We are looking at a mostly helical patch on an anti-sigma factor antagonist from Solirubrobacter, where exposed hydrophobic side chains lie among polar and charged ones. A small helical binder covers this surface with its second and third helices and the loop between them.

The target sequence is: MTPGLEVHVTREAGVATARVVGEVDLLTSVALNRELEIVLEGEPDWLRLDLREVIFMDTSGVAVLIKARRRALEAGCRFSVKSASPAIQRLLEITGLASLLGE

The binder, 75 residues long, starts as: VEEEEEEEDAEVFEELLEELEEEAEEEEKNSEKKRYFSYFLSVAKNIVREFPFNKEELSLLYEFLRSIFRRIISA

The two are predicted to dock like this:
């Protein structure tokens, strides 16, 4: 368990939802990356991220999202962000991940 | 196969980050803002050394850093 970050995964009917809580920084991003890799190994049809409770994300967090997108595409898995705070929404827009929002 | 190309791309990316850091030092006198921006650059440098990103992914990371630069330094 990494202090400052929690990832809660639920799986229903081929949809895996990862609810992320806390801060994503250089240390916690390792745990986030690991959790998403594990979820994708389960071969869901759709991986949804819930980022409403993410209060901070730096470059490492962006990098994890970019990698997860590539891994999901390679696995034939739909990848989207269910919701996010306004600050994180803007960050997604900047990184070219805005098309994932609003699902 | 493509591993050498990704390593070369990471080196180019790091050079771009150094140029961006130099721009920040020239444009901003506030040391707190410069240090905050340098944190994002430092994290980016560590990440690309540890994990290979392709060209598209590096471009996305650079655009992110460019946007942060504009908000903190060039605003």
């Amino acid at each position: 368990m990494t202090p400052g970050l929690e990832v809660h995964v639920t799986r229903e009917a081929g949809v895996a939802t990862a609810r992320v809580v806390g801060e994503v920084d250089l240390l916690t991003s390792v745990a986030l990356n690991r959790e998403l890799e594990i979820v994708l190994e389960g071969e869901p049809d759709w991986l949804r991220l819930d980022l409403r409770e993410v209060i901070f994300m730096d470059t490492s967090g962006v990098a994890v999202l970019i990698k997860a997108r590539r891994r999901a595409l390679e696995a034939g898995c739909r990848f989207s962000v269910k919701s996010a705070s306004p600050a994180i929404q803007r960050l997604l827009e900047i990184t070219g991940l805005a098309s994932l929002l609003g699902e | 196969v493509e591993e050498e190309e990704e390593e070369e791309d990471a080196e180019v990316f790091e050079e771009l980050l150094e140029e961006l850091e130099e721009e920040a030092e020239e444009e901003e006198k506030n040391s707190e803002k410069k240090r905050y921006f340098s944190y994002f650059l430092s994290v980016a440098k560590n990440i690309v050394r540890e994990f290979p990103f392709n060209k598209e992914e590096l471009s996305l990371l650079y655009e992110f850093l460019r946007s942060i630069f504009r908000r903190i330094i060039s605003a």

Every structure and outcome here is a model prediction, so experiments could tell a different story. Each mutant is made from the best binder so far, which we call the parent, and substitutions always refer to the binder.

## Mutant 1: F64N

We begin in the binder's third helix, where F64 rests against the target's T59, V62, L91, I94 and T95. If the binder takes on F64N, its engagement with the target will likely be impaired. The model cannot place this mutant with confidence. A small, polar asparagine is probably a poor replacement for a ring on such a hydrophobic surface.

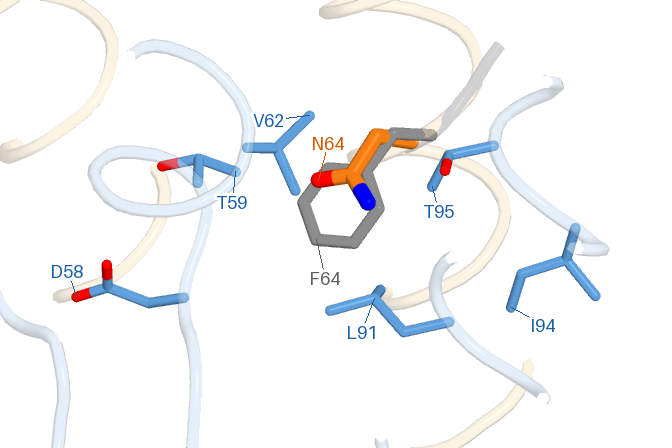
F64N near the target's T59, V62, L91, I94 and T95, with the old side chain in gray, the new one in orange and target residues in blue. Here and below, any dashes link polar atoms that lie close in one sampled model; the discussion ignores those that don't recur across predictions.

## Mutant 2: F64I

Now the same ring, lying between the target's V62, L91 and their neighbors, becomes isoleucine. Predicted affinity following F64I turns out lower, again without a reliable binding geometry. Hydrophobicity alone seems insufficient, perhaps because a shorter, branched side chain lacks the ring's reach and flat face.

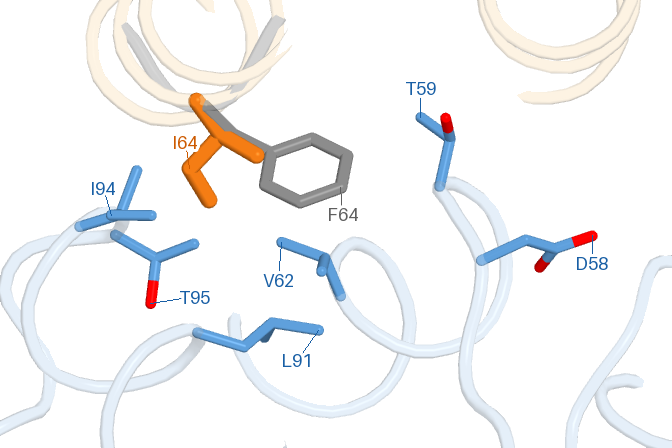
F64I laid onto the earlier design's pose, with the target's T59, V62, L91, I94 and T95.

## Mutant 3: F64Y

Tyrosine keeps the ring that meets this target patch and adds a hydroxyl. In the F64Y variant, the modelled bond with the target is weaker than in the parent, and its placement is uncertain too. The site may have no room or partner for the hydroxyl. We keep phenylalanine.

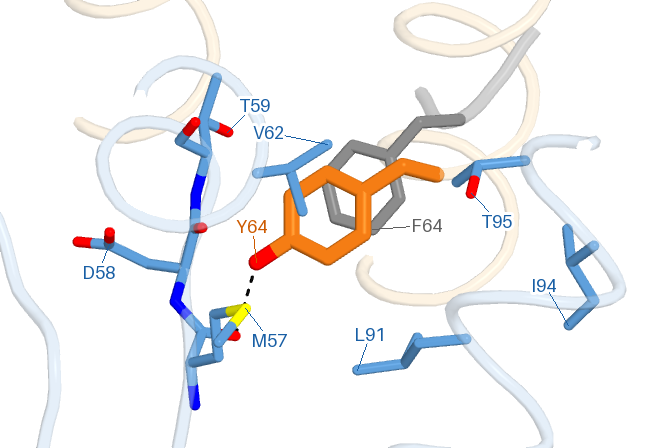
F64Y beside the target's M57, T59, V62, L91, I94 and T95.

## Mutant 4: Y39F

In the second helix, Y39 leans on the target's D58 and hydrogen bonds to it. If the binder takes on Y39F, its engagement will likely be about the same. The ring still touches D58 without the hydrogen bond, and the binder's E56 gains a salt bridge to the target's R69. The hydroxyl looks dispensable, or its loss is offset, and the parent stays.

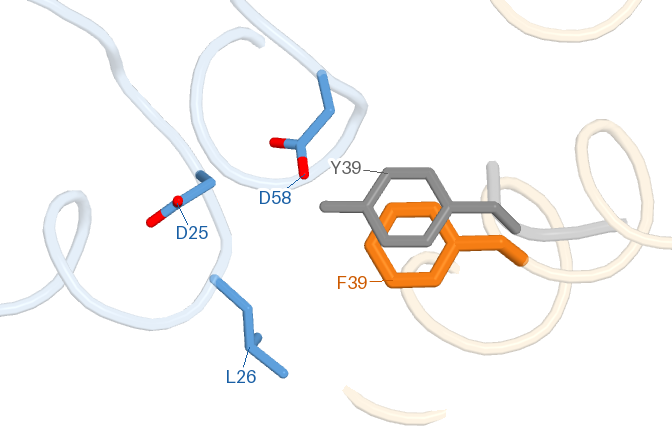
Y39F with the target's D25, L26 and D58.

## Mutant 5: L60E

The binder's L60, in the third helix, touches the target's I66. Predicted affinity following L60E turns out higher, and this mutant becomes the parent.

Glutamate keeps the I66 contact and forms a salt bridge to the target's R70, while the binder's E57 loses its own bridge to that arginine. Elsewhere, the binder picks up contacts with the target's L26 and V30, and its F40 leaves the target's D58. Glutamate plausibly suits this spot because its methylene groups can lie against isoleucine while its charge reaches arginine.

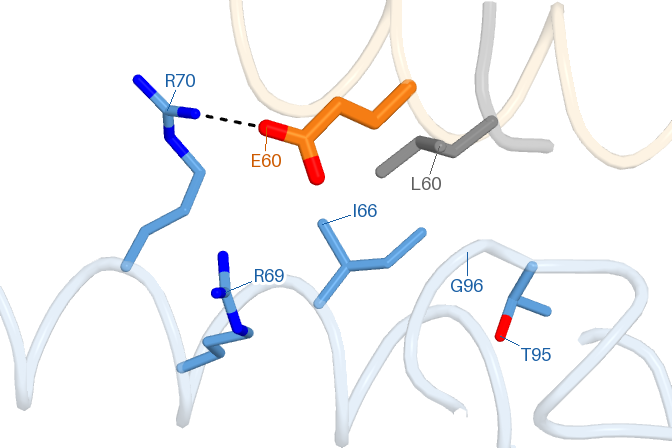
L60E near the target's I66, R69 and R70.

## Mutant 6: F51L

In the binder's connecting loop, F51 now touches the target's V30, N33 and K67. In the F51L variant, the bond with the target is predicted to be stronger than in the parent, so we carry it forward. Yet leucine keeps only the N33 contact, and the binder's E50 and E57 lose touch with the target's V30 and I66, respectively. These losses do not explain the gain.

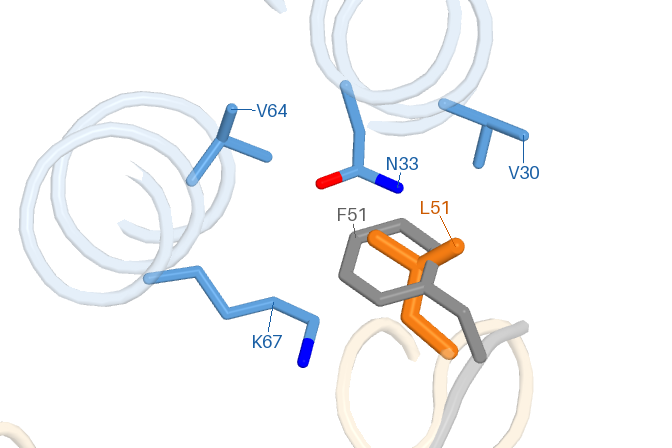
F51L with the target's V30, N33, V64 and K67.

## Mutant 7: L58I

L58 sits in the binder's third helix and has no lasting contact with the target. If the binder takes on L58I, its engagement will likely be impaired. Isoleucine makes no steady contact either, so the interface offers no explanation. Branching close to the backbone might disturb the helix or the binder's internal packing. Leucine stays.

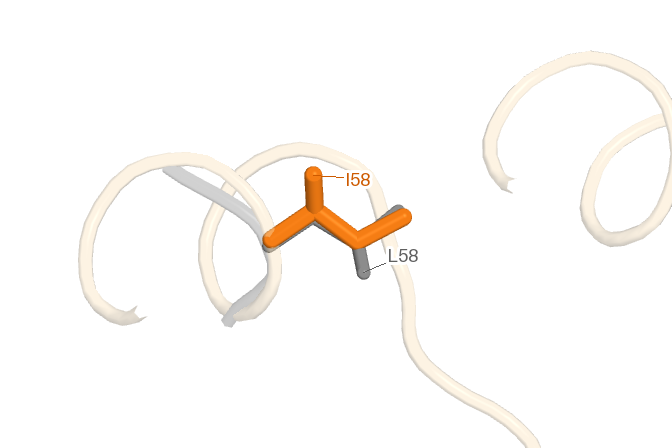
L58I, with no target residue near enough to be drawn.

## Mutant 8: E60R and S67D

Here two third-helix residues change. In the parent, E60 touches the target's I66 and pairs with R69 and R70, while S67 just grazes the target's I94. Predicted affinity following E60R and S67D turns out far lower, and no dependable complex emerges. Putting arginine opposite arginines could well be repulsive, but we cannot separate that from the effect of the new aspartate.

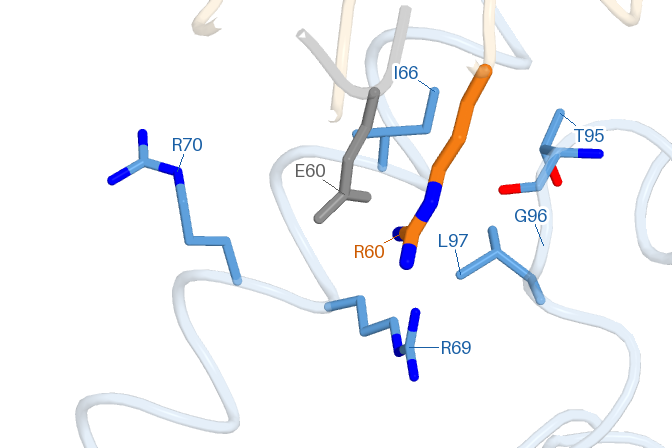
E60R facing the target's I66, R69 and R70.

## Mutant 9: R71Y

Further along that helix, R71 touches the target's I94 and lies near the like-charged R90. In the R71Y variant, the modelled bond is about as strong as in the parent. Tyrosine keeps the I94 contact and removes the positive charge, which suggests that any repulsion here costs little. We stay with arginine.

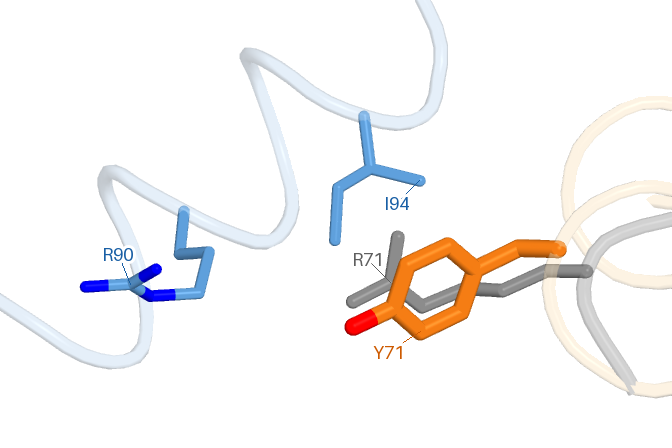
R71Y beside the target's R90 and I94.

## Mutant 10: F40Q

Back in the second helix, F40 is linked to the target's T59 by a backbone hydrogen bond. If the binder takes on F40Q, its engagement will likely be enhanced. Glutamine lies against T59 and hydrogen bonds to both its side chain and its backbone. A flexible amide probably satisfies these polar groups in a way a phenyl ring cannot. This is our new parent.

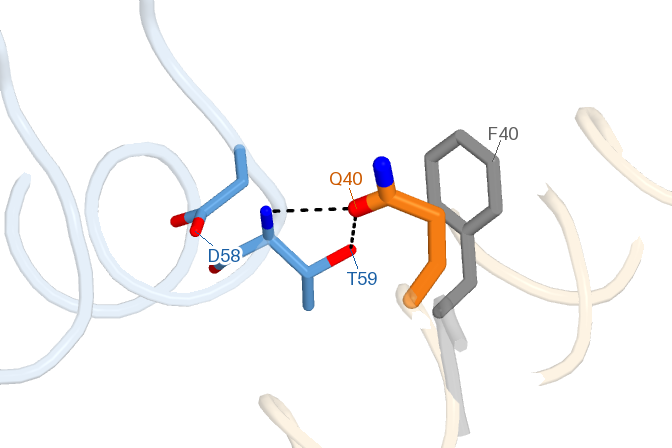
F40Q with the target's D58 and T59.

## Mutant 11: Q40F and F64E

This mutant returns Q40, hydrogen bonded to the target's T59, to phenylalanine, and replaces F64, on the target patch around V62 and L91, with glutamate. Predicted affinity following the pair turns out far lower, with no trustworthy placement of the binder. Both probably contribute, since one undoes the previous gain and the other brings a charge to a hydrophobic site.

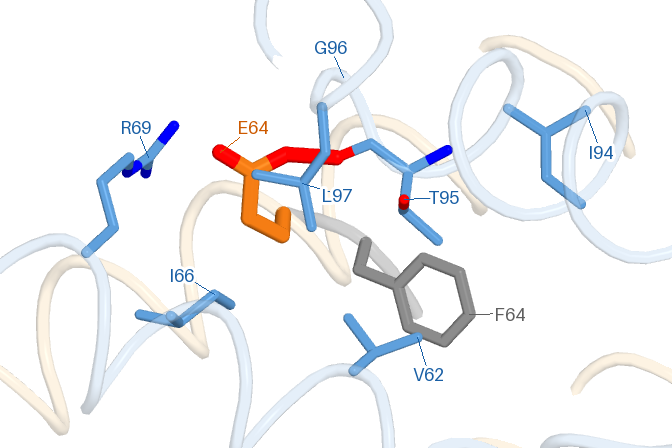
F64E near the target's V62, I66, R69, I94 and T95.

## Mutant 12: V43Q and E60D

The binder's V43, in the second helix, sits against the target's D58, T59 and S60, and its E60 touches the target's I66 while bridging to R69 and R70. In the V43Q and E60D variant, the predicted bond is about as strong as in the parent, which we retain.

Glutamine gives up T59 and S60 but hydrogen bonds to D58, and aspartate keeps glutamate's partners. Either acid may serve at binder position 60, although opposing effects of the two substitutions could be cancelling.

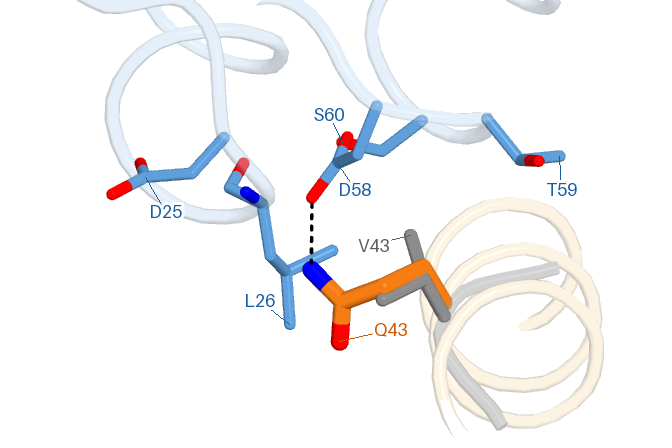
V43Q with the target's L26, D58, T59 and S60.

## Mutant 13: A44Q

Next door, the binder's A44 only brushes the target's T59. If the binder takes on A44Q, its engagement will likely be severely impaired.

Glutamine hydrogen bonds to the side chain and backbone of T59, and the binder's third helix gains contacts with the target's I66, R70 and I94. However, the binder's Q40 loses its bond to the T59 backbone, and its Y39 lets go of the target's D58. The larger side chain seems to compete with Q40 and displace its own helix, so new hydrogen bonds can come at a high price.

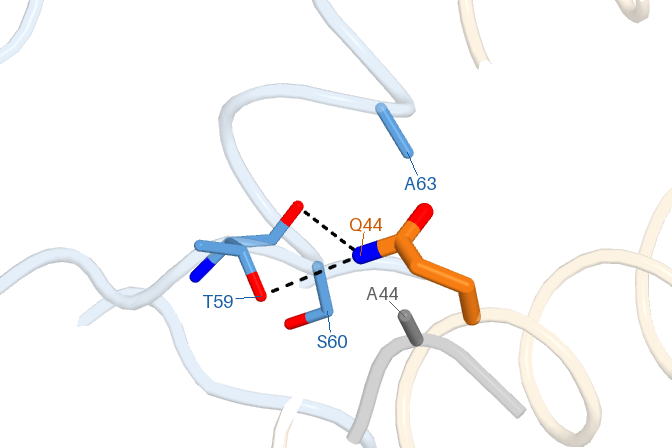
A44Q near the target's T59, S60 and A63.

## Mutant 14: V1S and S67N

V1, at the binder's amino terminus, has no regular contact with the target, while S67 now hydrogen bonds to the backbone of the target's I94. Predicted affinity following V1S and S67N turns out higher, and both substitutions go forward.

The new serine also makes no steady contact. Asparagine bonds to the backbone of the target's T95 instead of I94, and nestles against that threonine. This is a plausible source of the gain, but neither substitution is tested alone.

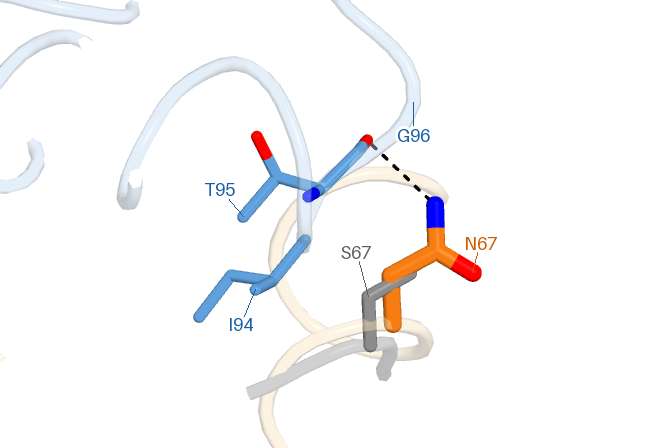
S67N beside the target's I94, T95 and G96.

## Mutant 15: E50L

At the end of the second helix, E50 makes only glancing contact with the target's V30. In the E50L variant, the computed bond is about as strong as in the parent. Leucine settles against the target's L26 and V30, while the binder's Y39 loses contact with the target's F56. Extra hydrophobic contact at this edge apparently brings no net benefit, and the parent stands.

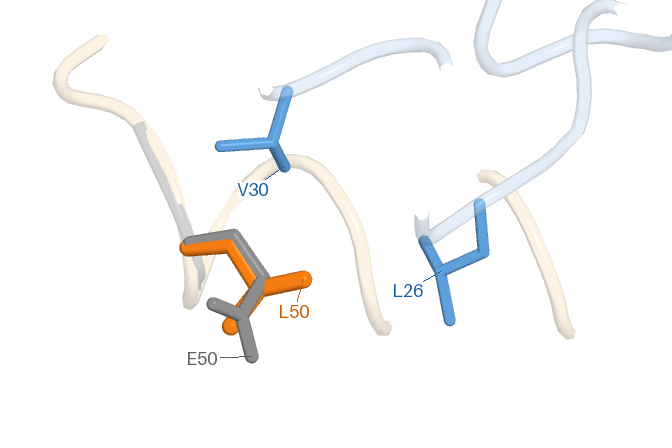
E50L with the target's L26 and V30.

## Mutant 16: E60F

We return to the binder's E60, resting on the target's I66 and paired with R69 and R70. If the binder takes on E60F, its engagement will likely be impaired.

The ring keeps I66 but cannot form the salt bridges. The binder's E56 now pairs with the target's R70 and its L65 reaches T59, while its Y39 loses the target's F56. Taken with the earlier leucine, this suggests that position 60 benefits from a negative charge.

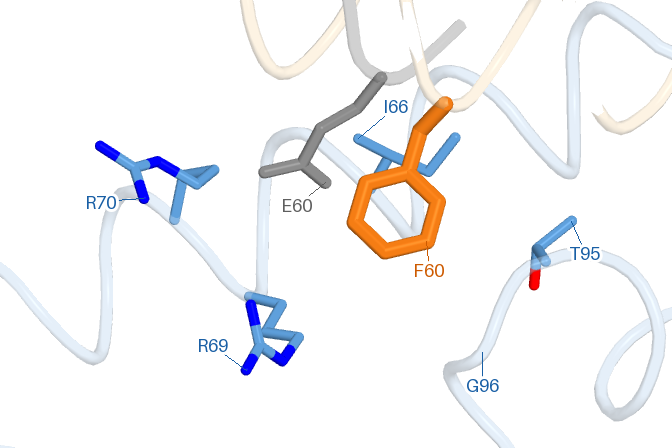
E60F facing the target's I66, R69 and R70.

## Mutant 17: Q40H

The parent's Q40 hydrogen bonds to both the side chain and the backbone of the target's T59. Predicted affinity following Q40H turns out lower. Histidine holds the side-chain bond but loses the backbone one, and the binder's Y39 again parts from the target's F56. A rigid ring probably cannot position its polar atoms as the amide does.

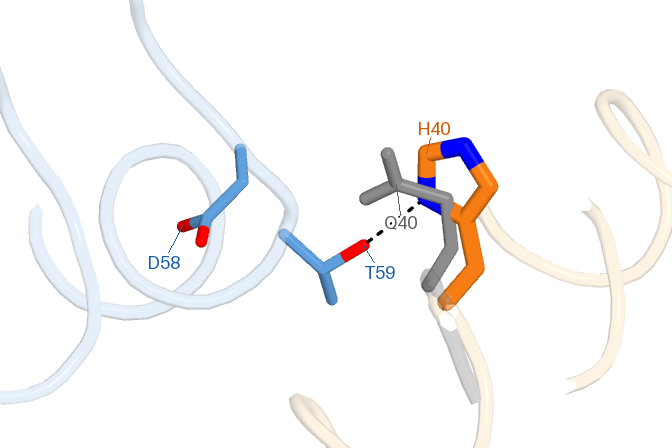
Q40H with the target's D58 and T59.

## Mutant 18: E57Q

Near the start of the third helix, E57 lies against the target's I66, K67 and R70, forming a salt bridge with K67. In the E57Q variant, the modelled bond is far weaker than in the parent. The binder adopts a different pose, with glutamine just skimming the target's E93. Since glutamine is nearly the same size as glutamate, the charge is probably what helps hold the parent in place.

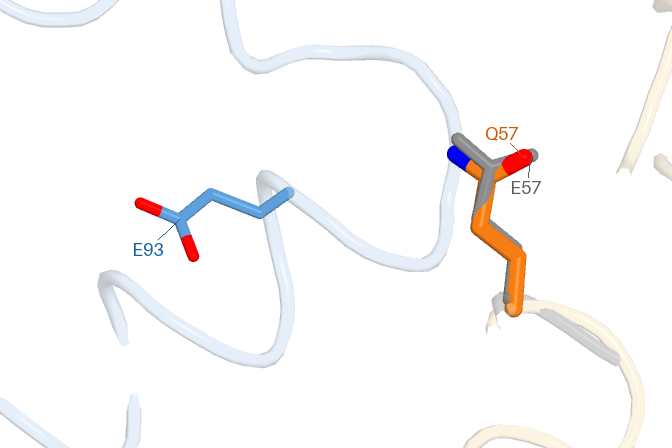
E57Q near the target's E93, with the old binder laid onto the new pose.

## Mutant 19: E57R

Now the same glutamate, the partner of the target's K67, becomes arginine. If the binder takes on E57R, its engagement will likely be severely impaired. The pose changes here too, and arginine ends up against the target's I94. Repulsion from the target's K67 and R70 may contribute, but the glutamine result suggests that losing the acid is enough.

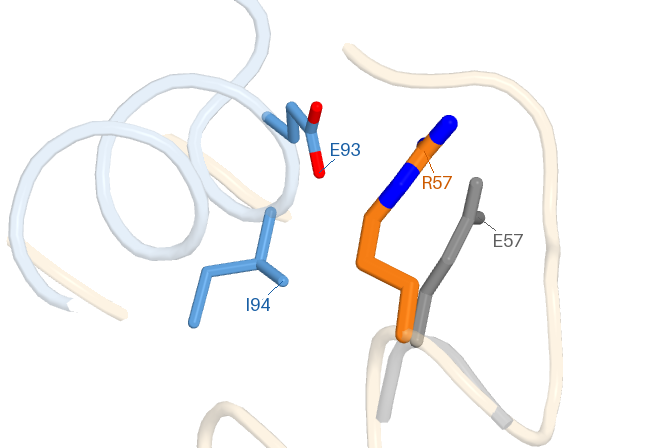
E57R near the target's E93 and I94, with the old binder laid onto the new pose.

## What this target wants

Our best design is mutant 14, which carries V1S, F40Q, F51L, L60E and S67N. It is predicted to bind far better than the starting design, and its interface is modelled with confidence.

Its sequence is: SEEEEEEEDAEVFEELLEELEEEAEEEEKNSEKKRYFSYQLSVAKNIVRELPFNKEELSELYEFLRNIFRRIISA

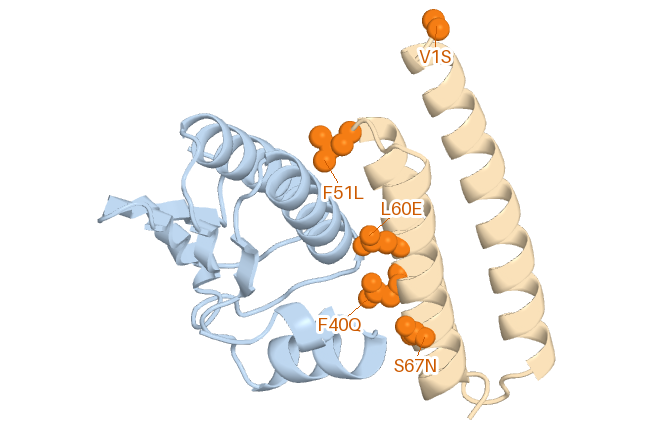
The final complex, with the target in pale blue, the binder in pale orange and side chains that differ from the start as orange spheres.

The predictions favor phenylalanine at binder position 64, against the target's T59, V62, L91 and T95; even isoleucine and tyrosine fall short. They favor acids at binder positions 57 and 60, facing the target's K67, R69 and R70. At position 40 they favor glutamine, bonded to the target's T59, with a small alanine nearby at 44. Leucine is preferred to phenylalanine at 51 and to isoleucine at 58, for reasons the contacts leave open, and asparagine at 67 probably helps by reaching the target's T95 backbone.

The binder's I47, F53 and L61 add hydrophobic contact around the target's A63, though their importance is untested. Positions 39, 50 and 71 tolerate the substitutions tried, as 43 may. What the predictions warn against is replacing F64, removing or reversing the negative charge opposite the target's basic patch, and crowding the target's T59 with a second long polar side chain.